# Substitutions in a minibinder against a DHHA1 domain-containing protein from Vibrio vulnificus

Target sequence: MEFCVFESVIAGYTVPTLNCNYMFASDAGNIMAEGVPFSATYQETGGYRKYSLRSVPNGGIDVSEIAAKFGGGGHKHAAGFKIALSELQWLDEPEGASYAL

Starting binder, 88 residues: MDLEFSDDEFKKFFNMSYEDALDFAKKKAGYKKEINPDDPKVRMLLSIAKYYFKRAYRRNKKKGKKVSSSALSAEYKVISKIFRLLLN

The site on the target, a DHHA1 domain-containing protein from Vibrio vulnificus, combines a helical face (Phe24, Asp27, Ala28, Asn30, Ile31, Met32), strand residues (Glu7, Pro16, Leu18) and loop residues, including Met1, Glu2, Phe3, Val5 and Glu34 to Val36. The binder meets it mainly through helices 3 and 4. Every structure and outcome here is predicted, and none rests on a binding measurement. Substitutions are always in the binder, and the residues they contact belong to the target.

1. The p.Met44Phe and p.Ser47Tyr variant is predicted to bind far less well than the starting design. Met44 lies against the target's Phe3, Phe24 and Ala28, while Ser47, also in helix 3, touches Phe3 and hydrogen-bonds to its backbone. The variant cannot be placed reliably, perhaps because rigid rings crowd a space suited to a flexible chain and a small one.

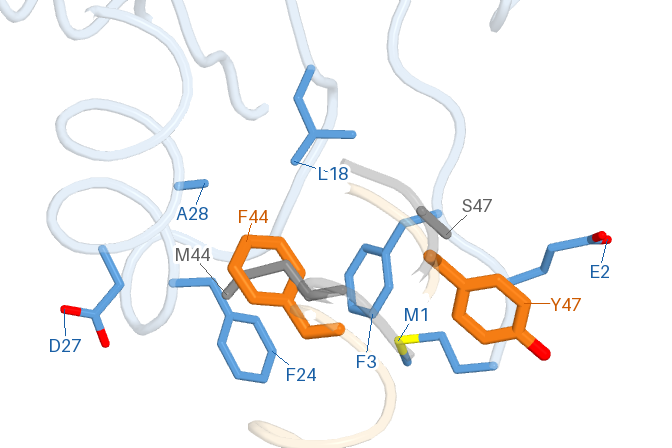
The p.Met44Phe and p.Ser47Tyr substitutions near target Phe3, Phe24 and Ala28, with old side chains gray, new ones orange and target residues blue. The close-ups each come from a single predicted structure, whose polar contacts are dashed; the description keeps to bonds found in a majority of the models.

2. Following p.Ala49Ile and p.Lys77Thr, predicted binding falls sharply. Position 49 in helix 3 has no lasting contact with the target in either form, and position 77 in helix 4 only grazes Glu34. Binder Lys81 even gains a salt bridge to Glu34, so the contacts do not explain the loss.

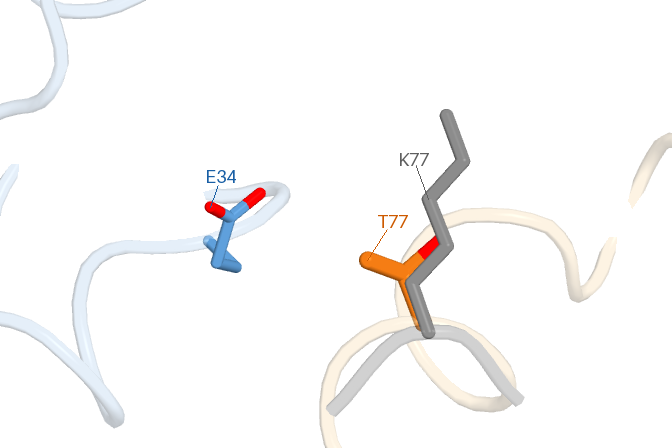
The p.Lys77Thr substitution with target Glu34.

3. The computed effect of p.Tyr18His with p.Ala74Met is negative for binding. Tyr18 in helix 2 hydrogen-bonds to the backbone of Phe3, whereas the shorter histidine makes no stable contact. Met74 in helix 4 rests against Gly35, which alanine only brushes, but this apparently does not compensate.

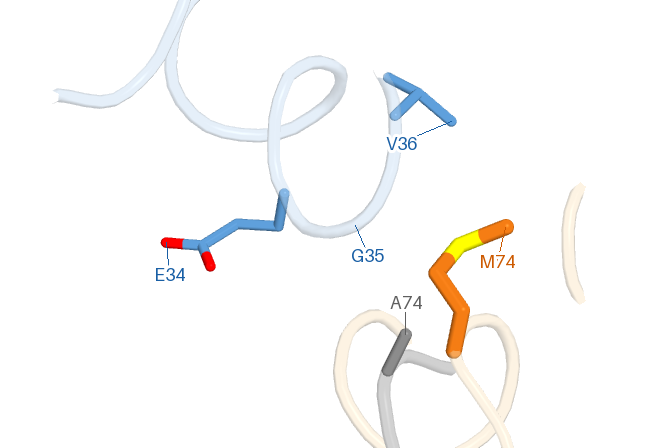
The p.Ala74Met substitution with target Glu34, Gly35 and Val36.

4. The p.Arg43Tyr and p.Arg55Phe variant underperforms the starting design in predicted binding. In helix 3, Tyr43 keeps arginine's contact with Phe3 but loses its salt bridge to Glu2, and position 55 trades a glancing contact with Val36 for one with Val5. Despite some new packing nearby, the hydrogen bonds from binder Ser47 and Tyr51 disappear, suggesting a less favorable seating of the helix.

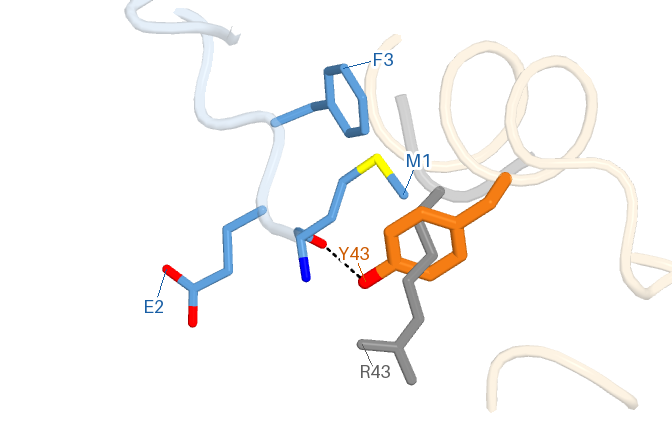
The p.Arg43Tyr substitution with target Met1, Glu2 and Phe3.

5. With p.Met44Glu and p.Ile82Gln, modelled binding is greatly reduced. No dependable pose emerges. Met44 occupies the nonpolar patch around Phe3 and Phe24, and Ile82 in helix 4 covers Ile31. Burying charged or polar groups costs them their hydration, which plausibly makes both replacements unsuitable.

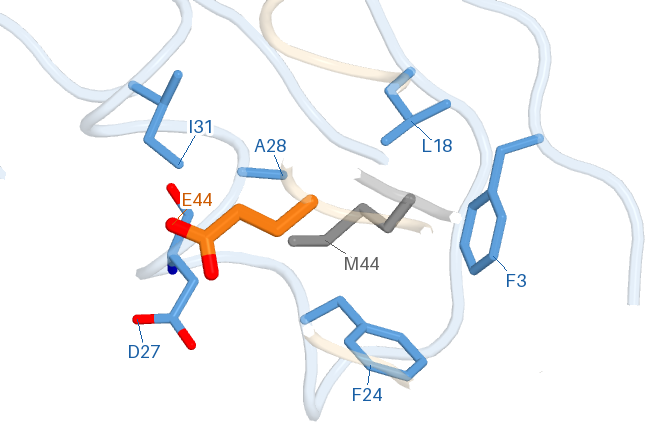
The p.Met44Glu substitution near target Phe3, Phe24 and Ala28, with the variant laid onto the earlier design's pose.

6. The computed outcome of p.Tyr51Met with p.Leu85Glu is strongly negative. Tyr51 in helix 3 spans Val5, Glu7 and Pro16 and hydrogen-bonds to Glu7, but methionine retains only Val5. In helix 4, Glu85 scarcely reaches the Ile31 that leucine covers. Lost packing at both positions probably outweighs a new salt bridge from binder Lys81 to Glu34.

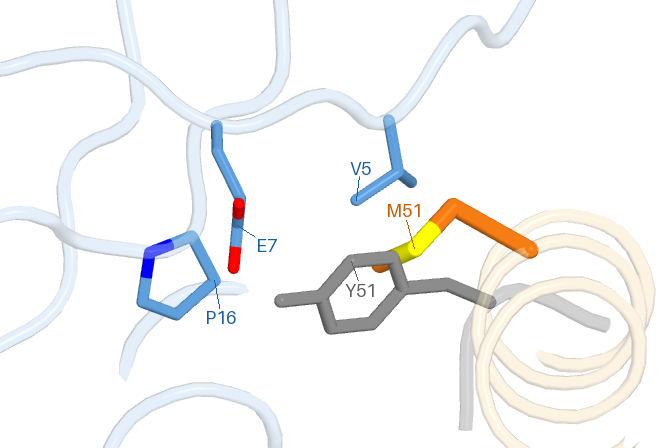
The p.Tyr51Met substitution with target Val5, Glu7 and Pro16.

7. The p.Pro40Ala and p.Ile48Tyr variant is expected to bind much more weakly than the starting design. Within helix 3, Pro40 sits against Met1 and Phe24, and Ile48 nestles among Val5, Ala28, Ile31 and Met32. The variant's placement is uncertain. Tyrosine may overfill that hollow, while alanine offers less surface than proline.

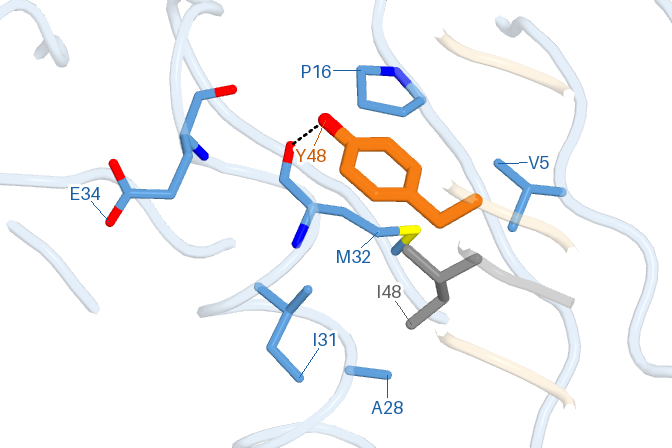
The p.Ile48Tyr substitution near target Val5, Ala28, Ile31 and Met32.

8. Following p.Met44Val and p.Arg55Tyr, predicted binding drops steeply. Again the complex cannot be modelled with confidence. Since Arg55 only skims Val36, position 44 is the likelier cause: valine is nonpolar, but short and less suited to helices, and may fail to bridge Phe3, Phe24 and Ala28.

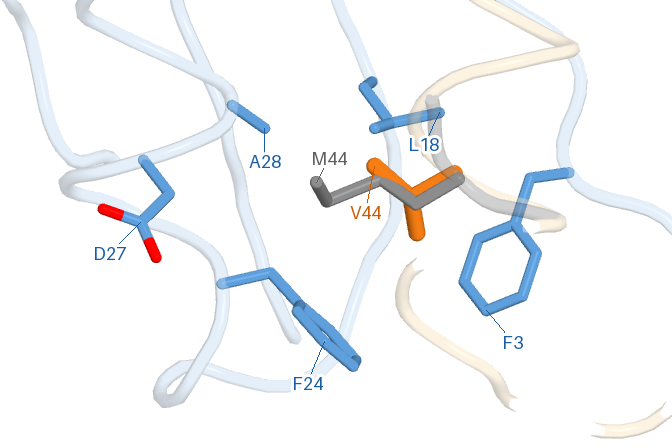
The p.Met44Val substitution near target Phe3, Phe24 and Ala28.

9. The computed effect of p.Lys41Tyr with p.Ser69Lys is positive for binding. In helix 3, Lys41 forms a salt bridge with Asp27. Tyrosine keeps a polar link as a hydrogen bond and adds ring packing against Phe24 and Asp27, which suits this mixed surface. Binder Tyr18 also gains contact with Glu2, and Tyr52 a hydrogen bond to the Glu34 backbone. Position 69 in helix 4 stays clear of the target, although its contribution cannot be separated. Both substitutions are carried forward in the best design so far.

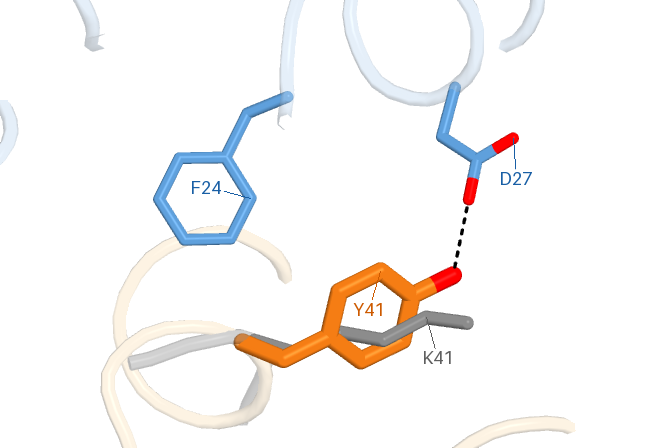
The p.Lys41Tyr substitution with target Phe24 and Asp27.

10. The p.Ile48Thr and p.Ile82Leu variant falls far below the best design so far in predicted binding. Ile48 contacts Ala28, Ile31 and Met32, with Ile82 also on Ile31, and the variant has no reliable pose. Threonine would bring a hydroxyl and less bulk to a nonpolar hollow, while leucine's different branching may fit Ile31 poorly.

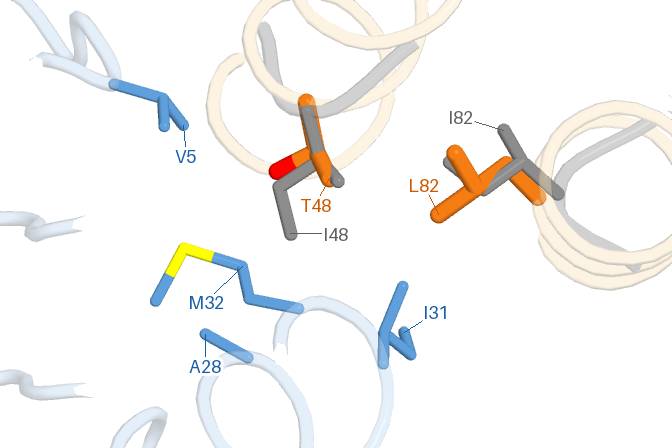
The p.Ile48Thr and p.Ile82Leu substitutions near target Ala28, Ile31 and Met32.

11. After p.Ile48Leu and p.Tyr51Arg, modelled binding is much weaker. The variant's position on the target is unresolved. Leucine preserves hydrophobicity but changes the shape facing Ala28, Ile31 and Met32, and arginine removes the ring lying across Val5, Glu7 and Pro16. Either could be responsible.

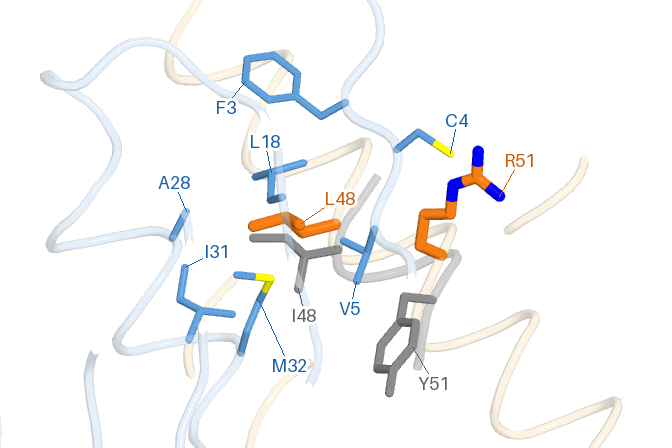
The p.Ile48Leu and p.Tyr51Arg substitutions near target Val5, Ala28, Ile31 and Met32.

12. The computed outcome of p.Lys77Arg with p.Val78Ala is favorable for binding. Both helix 4 positions keep their packing against Glu34, and arginine preserves the salt bridge that Lys77 makes in the preceding design. The differences lie elsewhere: binder Met44 and Ile48 reach Leu18, and Ile48 gains Val5 while leaving Ile31. Binder Tyr18 loses its Glu2 packing and its bond to Phe3. The smaller alanine may let the binder settle toward Leu18, with arginine holding Glu34. The pair joins the best design so far.

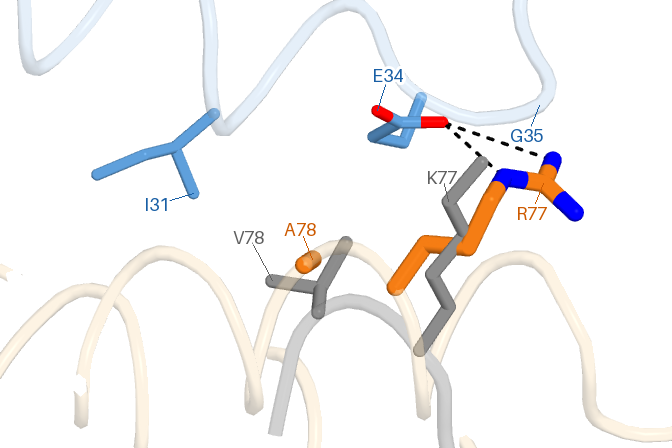
The p.Lys77Arg and p.Val78Ala substitutions with target Ile31, Glu34 and Gly35.

13. The p.Arg77Lys and p.Ala78Leu variant underperforms the best design so far in predicted binding. Leu78 still touches Glu34, but Lys77 disengages. Although binder Tyr18 recovers its earlier contacts, the packing against Leu18 and the Tyr41 hydrogen bond to Asp27 are lost. This fits the inference that bulk at position 78 hinders closer seating, without isolating it.

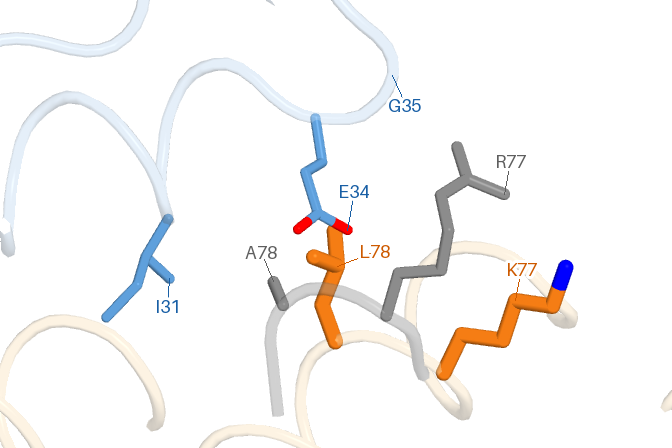
The p.Ala78Leu and p.Arg77Lys substitutions with target Ile31, Glu34 and Gly35.

14. Following p.Tyr18Arg and p.Leu45Ile, predicted binding declines markedly. Tyr18 now hydrogen-bonds to Glu2, yet arginine forms no persistent contact despite its complementary charge. Position 45 in helix 3 only brushes Ile31 in either form. Binder Ile48 loses Leu18 and Arg77 its packing on Glu34, suggesting a wider disturbance that new backbone hydrogen bonds do not offset.

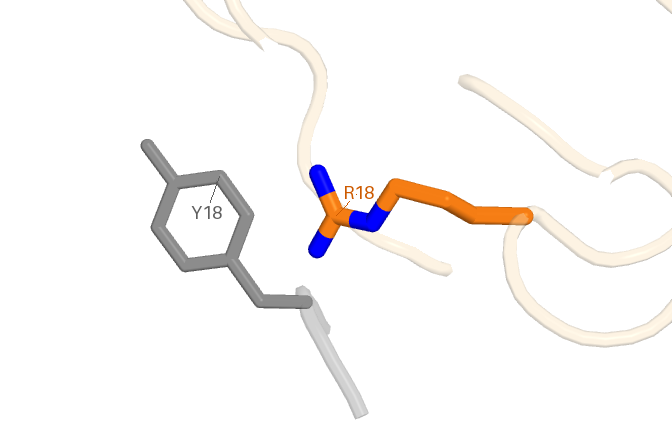
The p.Tyr18Arg substitution, with the old binder laid onto the new pose and no target residue close enough to draw.

15. The computed effect of p.Glu34Asp with p.Tyr52Phe is essentially flat. The binder's own residue 34 lies in a loop without stable target contact. In helix 3, Phe52 gives up tyrosine's hydrogen bond to the Met32 backbone but lies against Ile31 as well as Met32, possibly an even exchange. Neither substitution is kept.

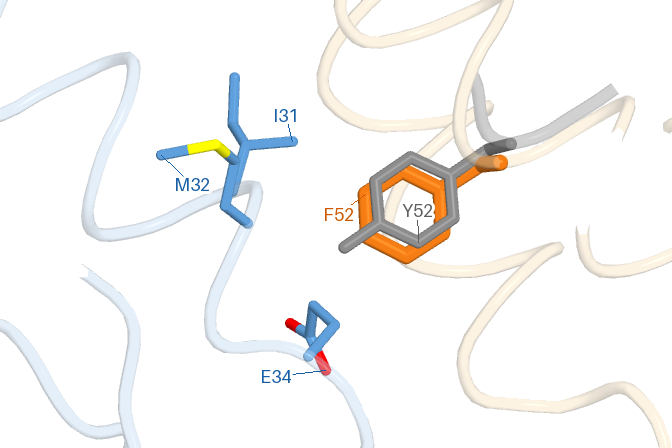
The p.Tyr52Phe substitution with target Ile31, Met32 and Glu34.

16. The p.Tyr52Phe and p.Ala71Ser variant parallels the best design so far in predicted binding. Position 71 in helix 4 remains out of contact, and Phe52 again exchanges the hydrogen bond for Ile31 packing. As in round 15, binder Ala74 gains contact with Glu34, while Met44 loses Leu18 and Lys81 loses its Asn30 backbone bond and Glu34 packing. The pair is not retained.

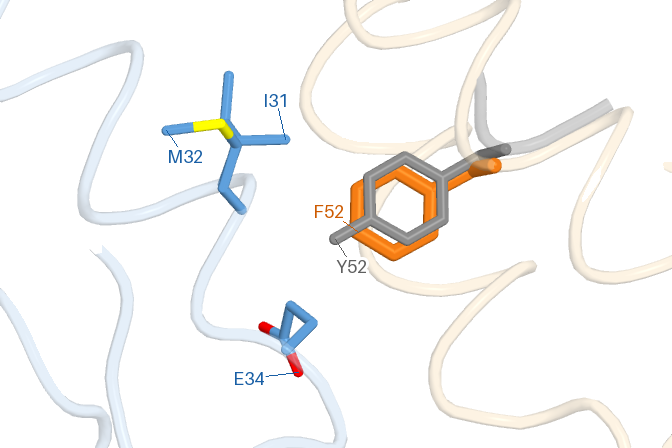
The p.Tyr52Phe substitution beside target Ile31, Met32 and Glu34.

17. With p.Lys27Arg and p.Tyr52Phe, modelled binding is about unchanged. Binder position 27 in helix 2 does not engage the target, and Phe52 behaves as before. The same result with different partners suggests that the hydroxyl at position 52 is dispensable. This pair is also set aside.

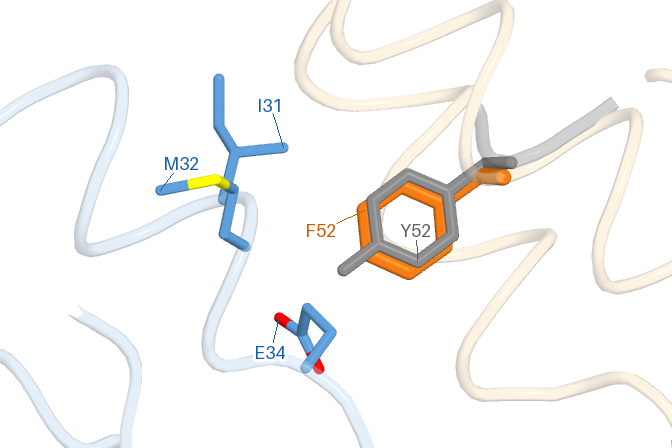
The p.Tyr52Phe substitution, drawn with target Ile31, Met32 and Glu34.

18. The computed outcome of p.Ser47Ala with p.Tyr51Arg is heavily negative. Alanine still touches Phe3 but lacks the hydroxyl that bonds to its backbone. Arg51 keeps Val5 and forms a salt bridge with Glu7, yet loses Pro16, while binder Ile48 loses Val5 and Leu18. Charge pairing apparently cannot replace the combined packing and hydrogen bonds.

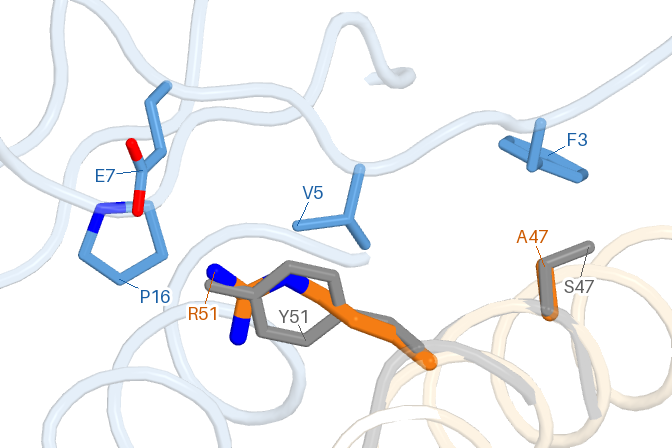
The p.Tyr51Arg and p.Ser47Ala substitutions with target Phe3, Val5, Glu7 and Pro16.

19. The p.Pro40Ser and p.Tyr41Glu variant is predicted to bind far less well than the best design so far. Both positions still touch Phe24, but Ser40 loses Met1, and Glu41 replaces the hydrogen bond to Asp27 with a nearby like charge. Repulsion and reduced packing probably both contribute.

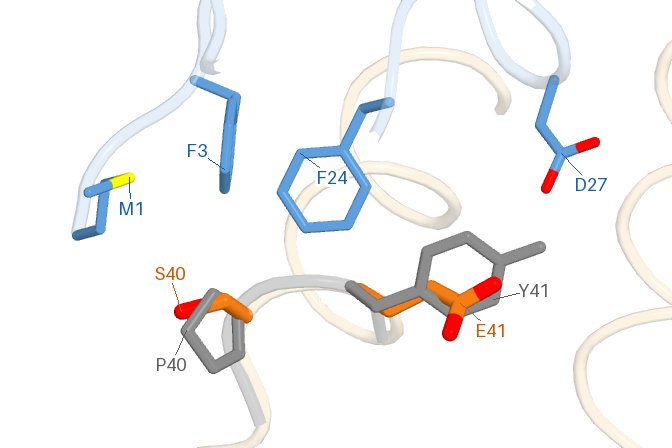
The p.Tyr41Glu and p.Pro40Ser substitutions with target Met1, Phe3, Phe24 and Asp27.

The best design overall is that of round 12, carrying p.Lys41Tyr, p.Ser69Lys, p.Lys77Arg and p.Val78Ala. It is predicted to bind far better than the starting design, through a confidently modelled interface.

Final binder sequence: MDLEFSDDEFKKFFNMSYEDALDFAKKKAGYKKEINPDDPYVRMLLSIAKYYFKRAYRRNKKKGKKVSKSALSAEYRAISKIFRLLLN

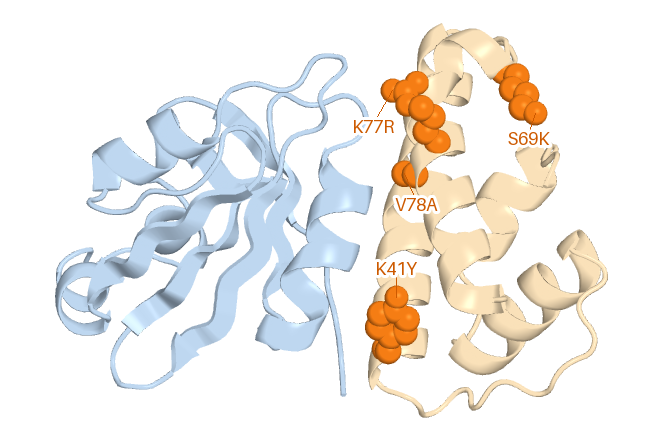
The whole final complex, with the target pale blue, the binder pale orange and side chains that differ from the start as orange spheres.

Because substitutions came in pairs, preferences at single positions remain inferences. The predictions favor a closely fitted nonpolar center on helix 3, with Met44 against the target's Phe3, Leu18, Phe24 and Ala28, and Ile48 against Val5, Leu18 and Ala28. Around it, they favor Pro40 over Met1 and Phe24, a small hydroxyl-bearing residue at 47 for the Phe3 backbone, and tyrosines at 41 and 51, which combine packing with hydrogen bonds to Asp27 and Glu7. Tyrosine is also preferred at 18, near Glu2, while position 52 accepts either tyrosine or phenylalanine against Met32.

On helix 4, the predictions favor Arg77 and Lys81 pairing with the target's Glu34, a small residue at 78, and nonpolar Ile82 and Leu85 against Ile31 and Asp27, respectively. They disfavor changes in size, shape or polarity at 44 and 48, loss of the ring at 51, and negative charge facing the nonpolar center or Asp27.